# Mutating a minibinder against a DUF4833 domain-containing protein

The target is a DUF4833 domain-containing protein.

Target sequence: MRKLFIIVSAILMSTGVFSQPKNYPVPPETKKRLFFIQRNHNENTVIYDTNFDKNGNLIESNPVDVYWIRYQEQEQRMELRAIERRFAFGGKCEKLESNPEYYLLKLAATDKKKLLLKQTSPFKAAIYTKINNKMSVLHHMYIFADNSGIKPTVIYIELFGKDIKTGQKTYEKLINP

Starting binder: MRSSRSGSSEEYDEFSSEDREDVRPIVKILFKILKELDTGKGGRFKTKKSRKFRKFSRASFIFILLSN

Predicted complex (target, then binder):
Amino acid sequence: MRKLFIIVSAILMSTGVFSQPKNYPVPPETKKRLFFIQRNHNENTVIYDTNFDKNGNLIESNPVDVYWIRYQEQEQRMELRAIERRFAFGGKCEKLESNPEYYLLKLAATDKKKLLLKQTSPFKAAIYTKINNKMSVLHHMYIFADNSGIKPTVIYIELFGKDIKTGQKTYEKLINP
Amino acid sequence: MRSSRSGSSEEYDEFSSEDREDVRPIVKILFKILKELDTGKGGRFKTKKSRKFRKFSRASFIFILLSN
Repeated sequence: MRKLFIIVSAILMSTGVFSQPKNYPVPPETKKRLFFIQRNHNENTVIYDTNFDKNGNLIESNPVDVYWIRYQEQEQRMELRAIERRFAFGGKCEKLESNPEYYLLKLAATDKKKLLLKQTSPFKAAIYTKINNKMSVLHHMYIFADNSGIKPTVIYIELFGKDIKTGQKTYEKLINP
Repeated sequence: MRSSRSGSSEEYDEFSSEDREDVRPIVKILFKILKELDTGKGGRFKTKKSRKFRKFSRASFIFILLSN
């Protein structure tokens, strides 16, 4: 009885109070900004930007620049480690043969959610994805993971965007993705 | 529009230009593309190698996501 009560109390105290993303710093908007990823672990944020040449054209050989902003420290840019780039946050893009204006952006943990990159004007691009069944421009993701066990587990992912047709905010929570 | 909730209505006005009102053909193309990718008919990354690599990448993503 007491042992079960203590375990339940610890779980309840850890599940709802500490991971409030609404107080996290929001990266500045830029024309090249695609989206960012926030996580409950800390305020460090993964940024996804478009790589453009000097003429404002998307660089097809390396279309996405992915890096940290270290908000937990001094807000400095930090490059992804090689393993992060290769297996987690890497911005690997595949040009679509049937629709060559679009690239499929692949993220390791979100391969079930298709992210389509398209340049919209000089020095500007967007990620399109379906959010709550509405075609949206992606703004950011929030990832909530549980570190209390032996192996970290993603509990849910939240997608935030805007409906392309209406400009209204779109939101979807993916449980156990 | 993407950032109107995070701060400034000026960004909303910038993105409401008349060029943006003709988005219906784009939305149709995007739904078609997503449908093709979901069904795997494109075949561009639904190989046996892709499935093995996907399992490895998912585990690595969780570890790296939480470690830094």

Every complex here is a computed model, and every outcome is a prediction rather than a measurement.

## The binder's second and third helices and flanking loops

The first candidate carries binder mutations L34Y and L37R in helix 2 and F45L in a loop. The starting design has no reliable placement on the target, so its contacts are unknown. Which way does affinity shift?

Result: Downward; predicted affinity drops. The candidate also lacks a reliable placement, so contacts cannot explain the loss.

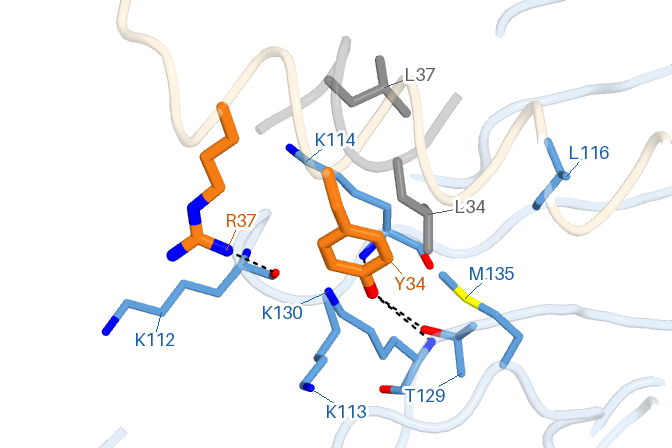
Binder mutations L34Y and L37R, with old side chains gray and new ones orange, near target K114, L116 and M135 in blue. In every panel, a dashed line is a polar contact in that particular model; the text follows the consensus of the predictions, so the two can differ.

Are loop mutation R5E and helix 3 mutations K48S and I62P harmful or helpful?

Result: Neither, apparently; predicted binding is about the same. Proline usually strains a helix, but there may be little binding to lose. The start remains the running best.

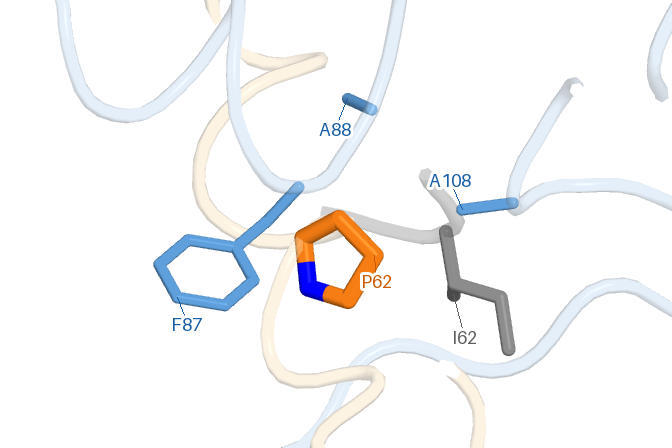
I62P near target F87, A88 and A108, with the old binder overlaid on the new pose.

Would I29F and L30I in helix 2, with N68L at the binder's tail, disrupt binding?

Result: Yes, modelled binding weakens. No dependable pose emerges to show why.

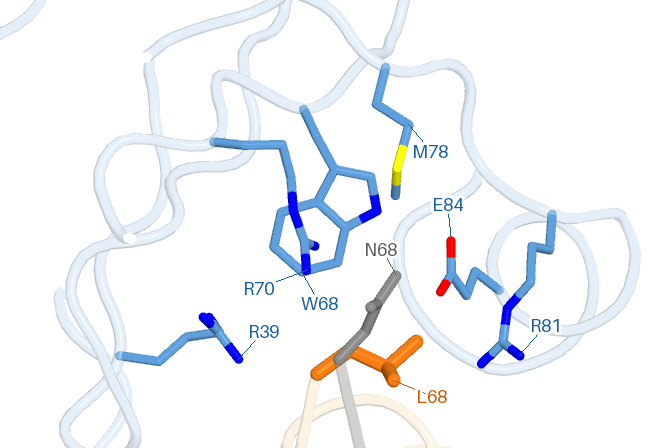
N68L near target R39, W68, R70 and E84.

In which direction do loop mutation R44A and helix 3 mutation I64M move affinity?

Result: Neither; expected affinity hardly changes. Placement stays uncertain, and both mutations are set aside.

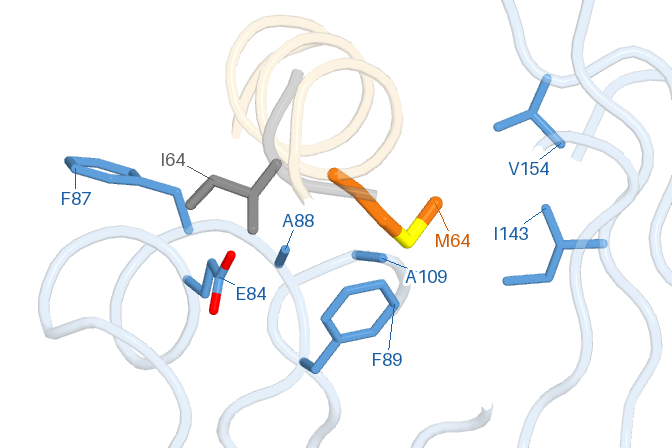
I64M near target E84, F87, A88 and F89.

Do L30F in helix 2 and R54A in helix 3 help or harm?

Result: They are predicted to harm binding. With neither design convincingly docked, the cause is unclear.

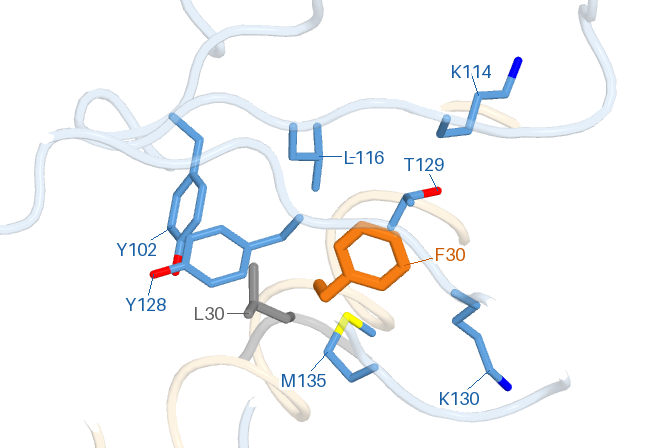
L30F near target Y102, Y128 and M135.

Would loop mutations S3P and I26V, with F53W in helix 3, disturb binding?

Result: No, computed binding looks undisturbed. Binder W53 rests against target K92 and K106, binder V26 grazes target Y102, and binder P3 finds no lasting partner. These contacts bring no clear gain, so the start remains the running best.

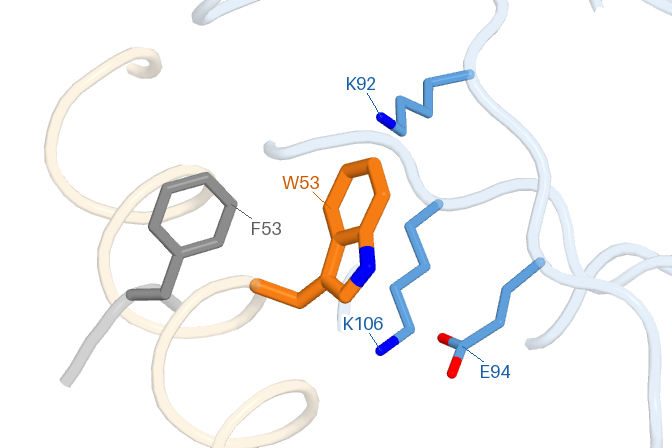
F53W near target K92, E94 and K106, with the old binder overlaid on the new pose.

S57H, S60I and L66F replace two serines and a leucine in helix 3, all without established contacts. Which way does affinity go?

Result: Sharply upward, by prediction, and this candidate becomes the running best. Binder H57 and I60 meet target F87, with I60 also reaching target I83. Binder F66 lies against target H41, A145, D146 and N147, and its backbone hydrogen-bonds to that histidine. Larger side chains plausibly cover a hydrophobic patch that serines cannot, though no single mutation can be credited.

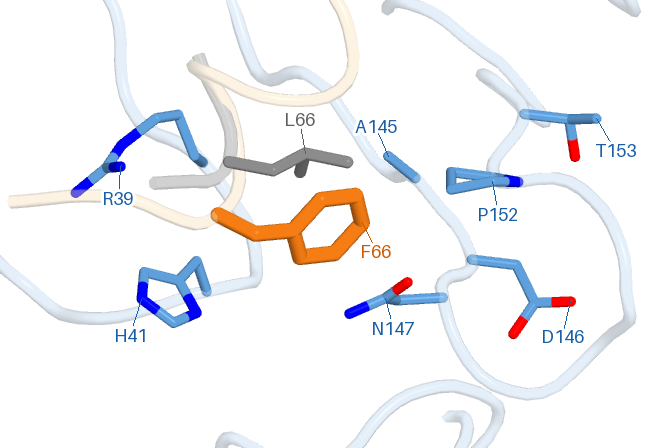
L66F near target H41, A145, D146 and N147.

S6E in a loop, T39N in helix 2 and F63R in helix 3 replace residues with no persistent target contact. Are they harmful or helpful?

Result: Helpful, the models suggest, and all three carry forward. Binder R63 touches target P152, while binder E6 and N39 remain unengaged. Arginine may suit an exposed position better than phenylalanine, but its effect is not isolated.

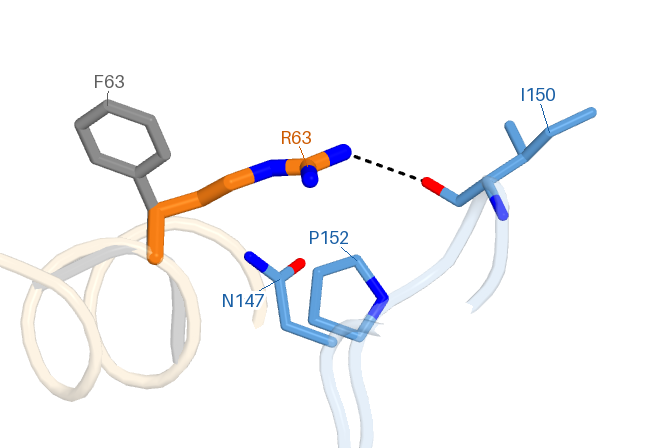
F63R near target N147, I150 and P152.

## The helices' hydrophobic faces

The next candidate combines L37I, F61V and L65I. Binder L37 contacts target L104 and K114, and binder F61 covers target A88 and A109. Binder L65 sits against target R39, F89 and I143, with a backbone hydrogen bond to the arginine. Would these mutations disrupt binding?

Result: Yes, predicted binding is severely disrupted, and the binder loses its defined placement. All three replacements branch close to the backbone, which may hinder helix formation and packing. Valine also lacks phenylalanine's reach.

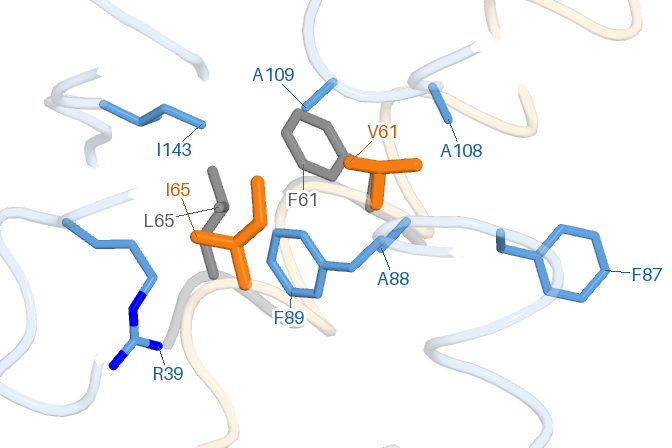
L65I and F61V near target R39, A88, F89, A109 and I143.

Consider Y12W, F61I and S67K. In the running best, loop residue Y12 has no stable partner, F61 covers target A88 and A109, and the S67 backbone hydrogen-bonds to target R39. Which way does affinity shift?

Result: Steeply downward in the prediction, with no trustworthy pose. Both candidates that replace binder F61 fare badly, suggesting that its ring fills space over the small target alanines, although the accompanying mutations could be responsible.

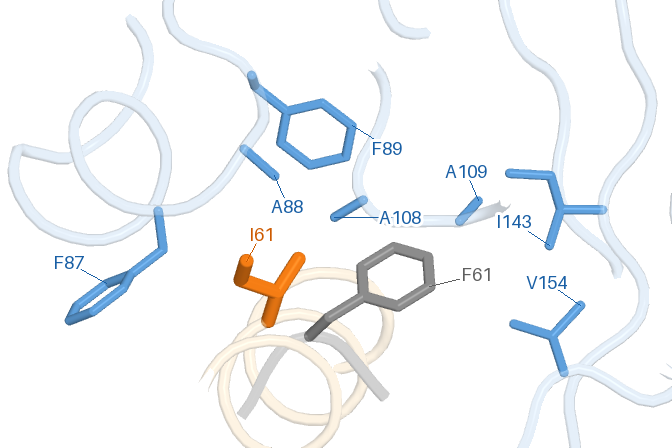
F61I near target A88, A108 and A109.

Now take I33L, L34K and R58F. Binder I33 touches target N99, Y102 and L116, while binder L34 touches target K114, L116, K130 and M135. Binder R58 hydrogen-bonds to the backbone of target P177. Is the combination harmful or helpful?

Result: Very harmful, according to the models, and the binder no longer docks reliably. Lysine at binder position 34 may sacrifice hydrophobic packing and repel the target lysines. A phenylalanine side chain also cannot supply arginine's hydrogen bond.

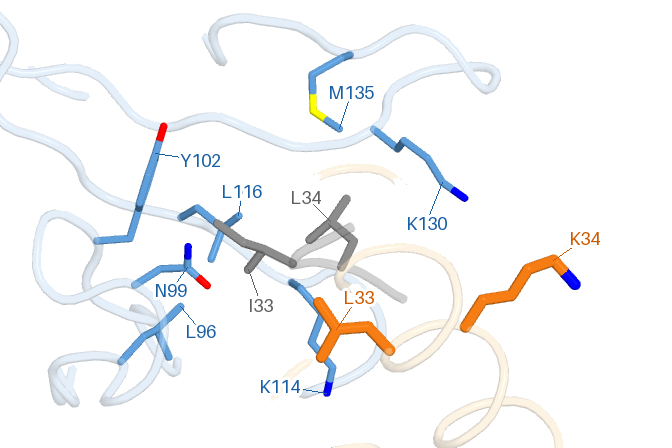
I33L and L34K near target Y102, K114, L116 and K130, with the candidate overlaid on the earlier pose.

## The N-terminal loop and the start of helix 2

F15L changes a loop residue without lasting target contact, and V27F changes a helix 2 residue lying against target I164 and K165. Would the pair disrupt binding?

Result: No, it enhances predicted binding and joins the running best. Binder L15 nestles against target V137, K162, I164 and G167, forming a backbone-to-backbone hydrogen bond with the glycine. Binder F27 keeps valine's partners. Nearby, binder E11 gains contact with target V26, and binder Y12 with target H139 and H140. Leucine may fit where phenylalanine does not and help the loop settle, though the larger F27 could also contribute.

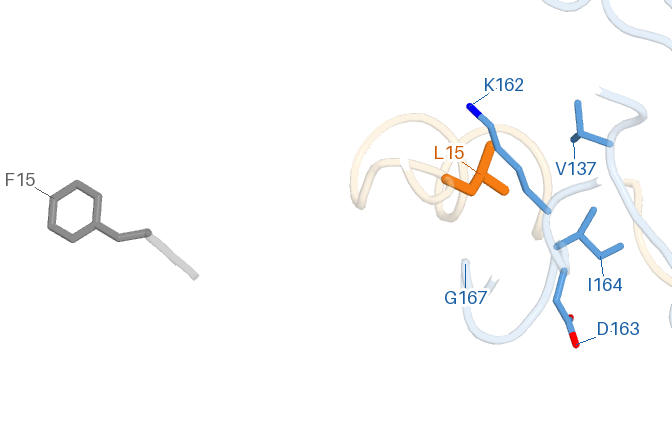
F15L near target V137, K162, I164 and G167, with the old binder overlaid on the new pose.

## Helix 3, the tail and peripheral positions

Another candidate carries E10L, K49L and I62A. Binder E10 only brushes target K169, binder K49 has no regular partner, and binder I62 leans on target P152, T153 and V154. Where does affinity move?

Result: Far downward, as computed, and the pose becomes uncertain. Trimming I62 to alanine probably removes useful nonpolar packing, although the two lost charges may matter too.

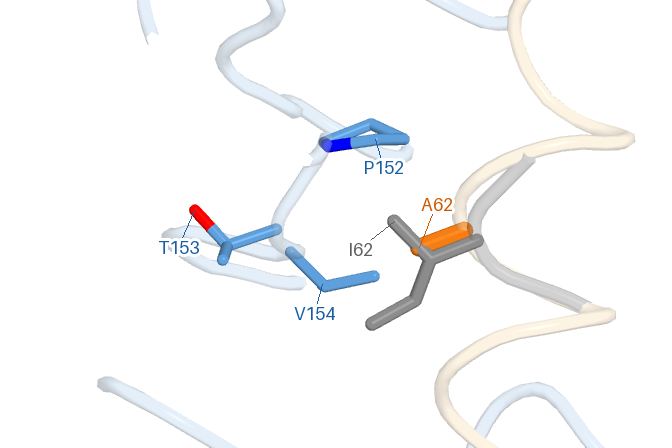
I62A near target P152, T153 and V154.

Are I64L and S67E harmful or helpful, given that binder I64 contacts target I83, E84 and A88, and the binder's S67 backbone bonds to target R39?

Result: Neither, apparently; predicted binding is similar, and the running best stands. Binder L64 keeps the same partners. Binder E67 retains the backbone bond and adds a salt bridge to target R81, while binder F66 loses its packing against target H41. Gain and loss may cancel, or an exposed salt bridge may be worth little.

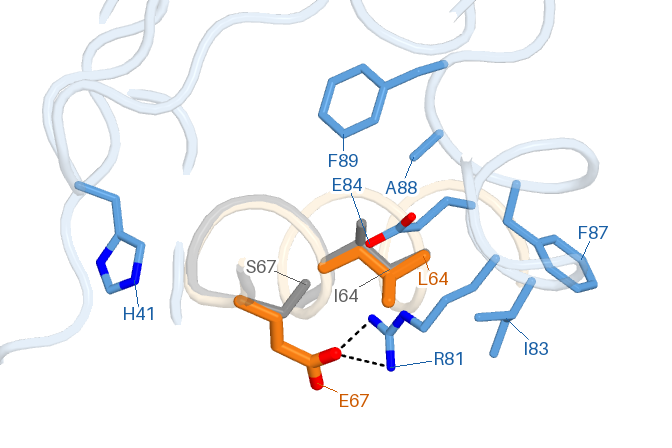
I64L and S67E near target R81, I83, E84 and A88.

D38K alters a helix 2 residue that skims target K114. R58F alters a helix 3 residue that now hydrogen-bonds to the backbone of target A108, A109 and P177. Would they disrupt binding?

Result: Yes, modelled binding is much weaker. Binder K38 makes no sustained contact, and binder F58 merely grazes target V154. Both candidates containing R58F suffer heavily, pointing to the lost hydrogen bonds, although reversing a charge near target K114 may add to the cost.

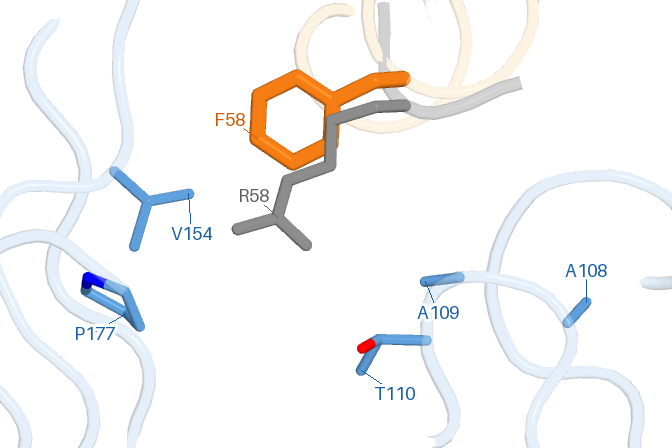
R58F near target A108, A109, V154 and P177.

## The whole interface

The overall best design carries S6E, F15L, V27F, T39N, S57H, S60I, F63R and L66F. It is predicted to bind far better than the start, with a confidently modelled interface.

Final binder: MRSSREGSSEEYDELSSEDREDVRPIFKILFKILKELDNGKGGRFKTKKSRKFRKFHRAIFIRILFSN

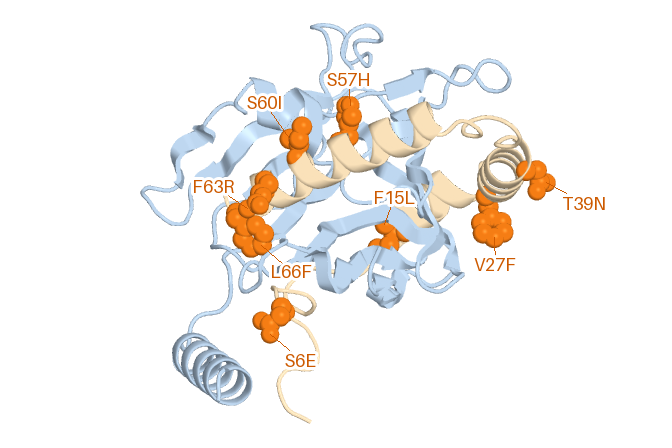
The final complex, with the target pale blue, the binder pale orange and side chains that differ from the start as orange spheres.

The predictions favor a substantial hydrophobic face on helix 3. Binder I60, alongside H57, covers the target's I83 and F87 patch. An aromatic residue at binder position 61 appears to suit target A88 and A109, binder I62 supplies bulk against target P152 to V154, and binder L65 and F66 reach toward target F89 and H41, respectively. Binder position 64 seems to accept isoleucine or leucine. Polar anchors come from binder R58, bonding to target backbone, and from the backbone of binder residues 65 to 68, bonding to target R39, H41 and their neighbors.

Elsewhere, the models favor nonpolar residues at binder positions 33 and 34 against target L116, and binder L15 and F27 around target I164. Because the mutations come in groups, the cautions are inferences: avoid shrinking binder F61 or I62, removing the hydrogen-bond donors at binder position 58, or placing lysine beside target K114.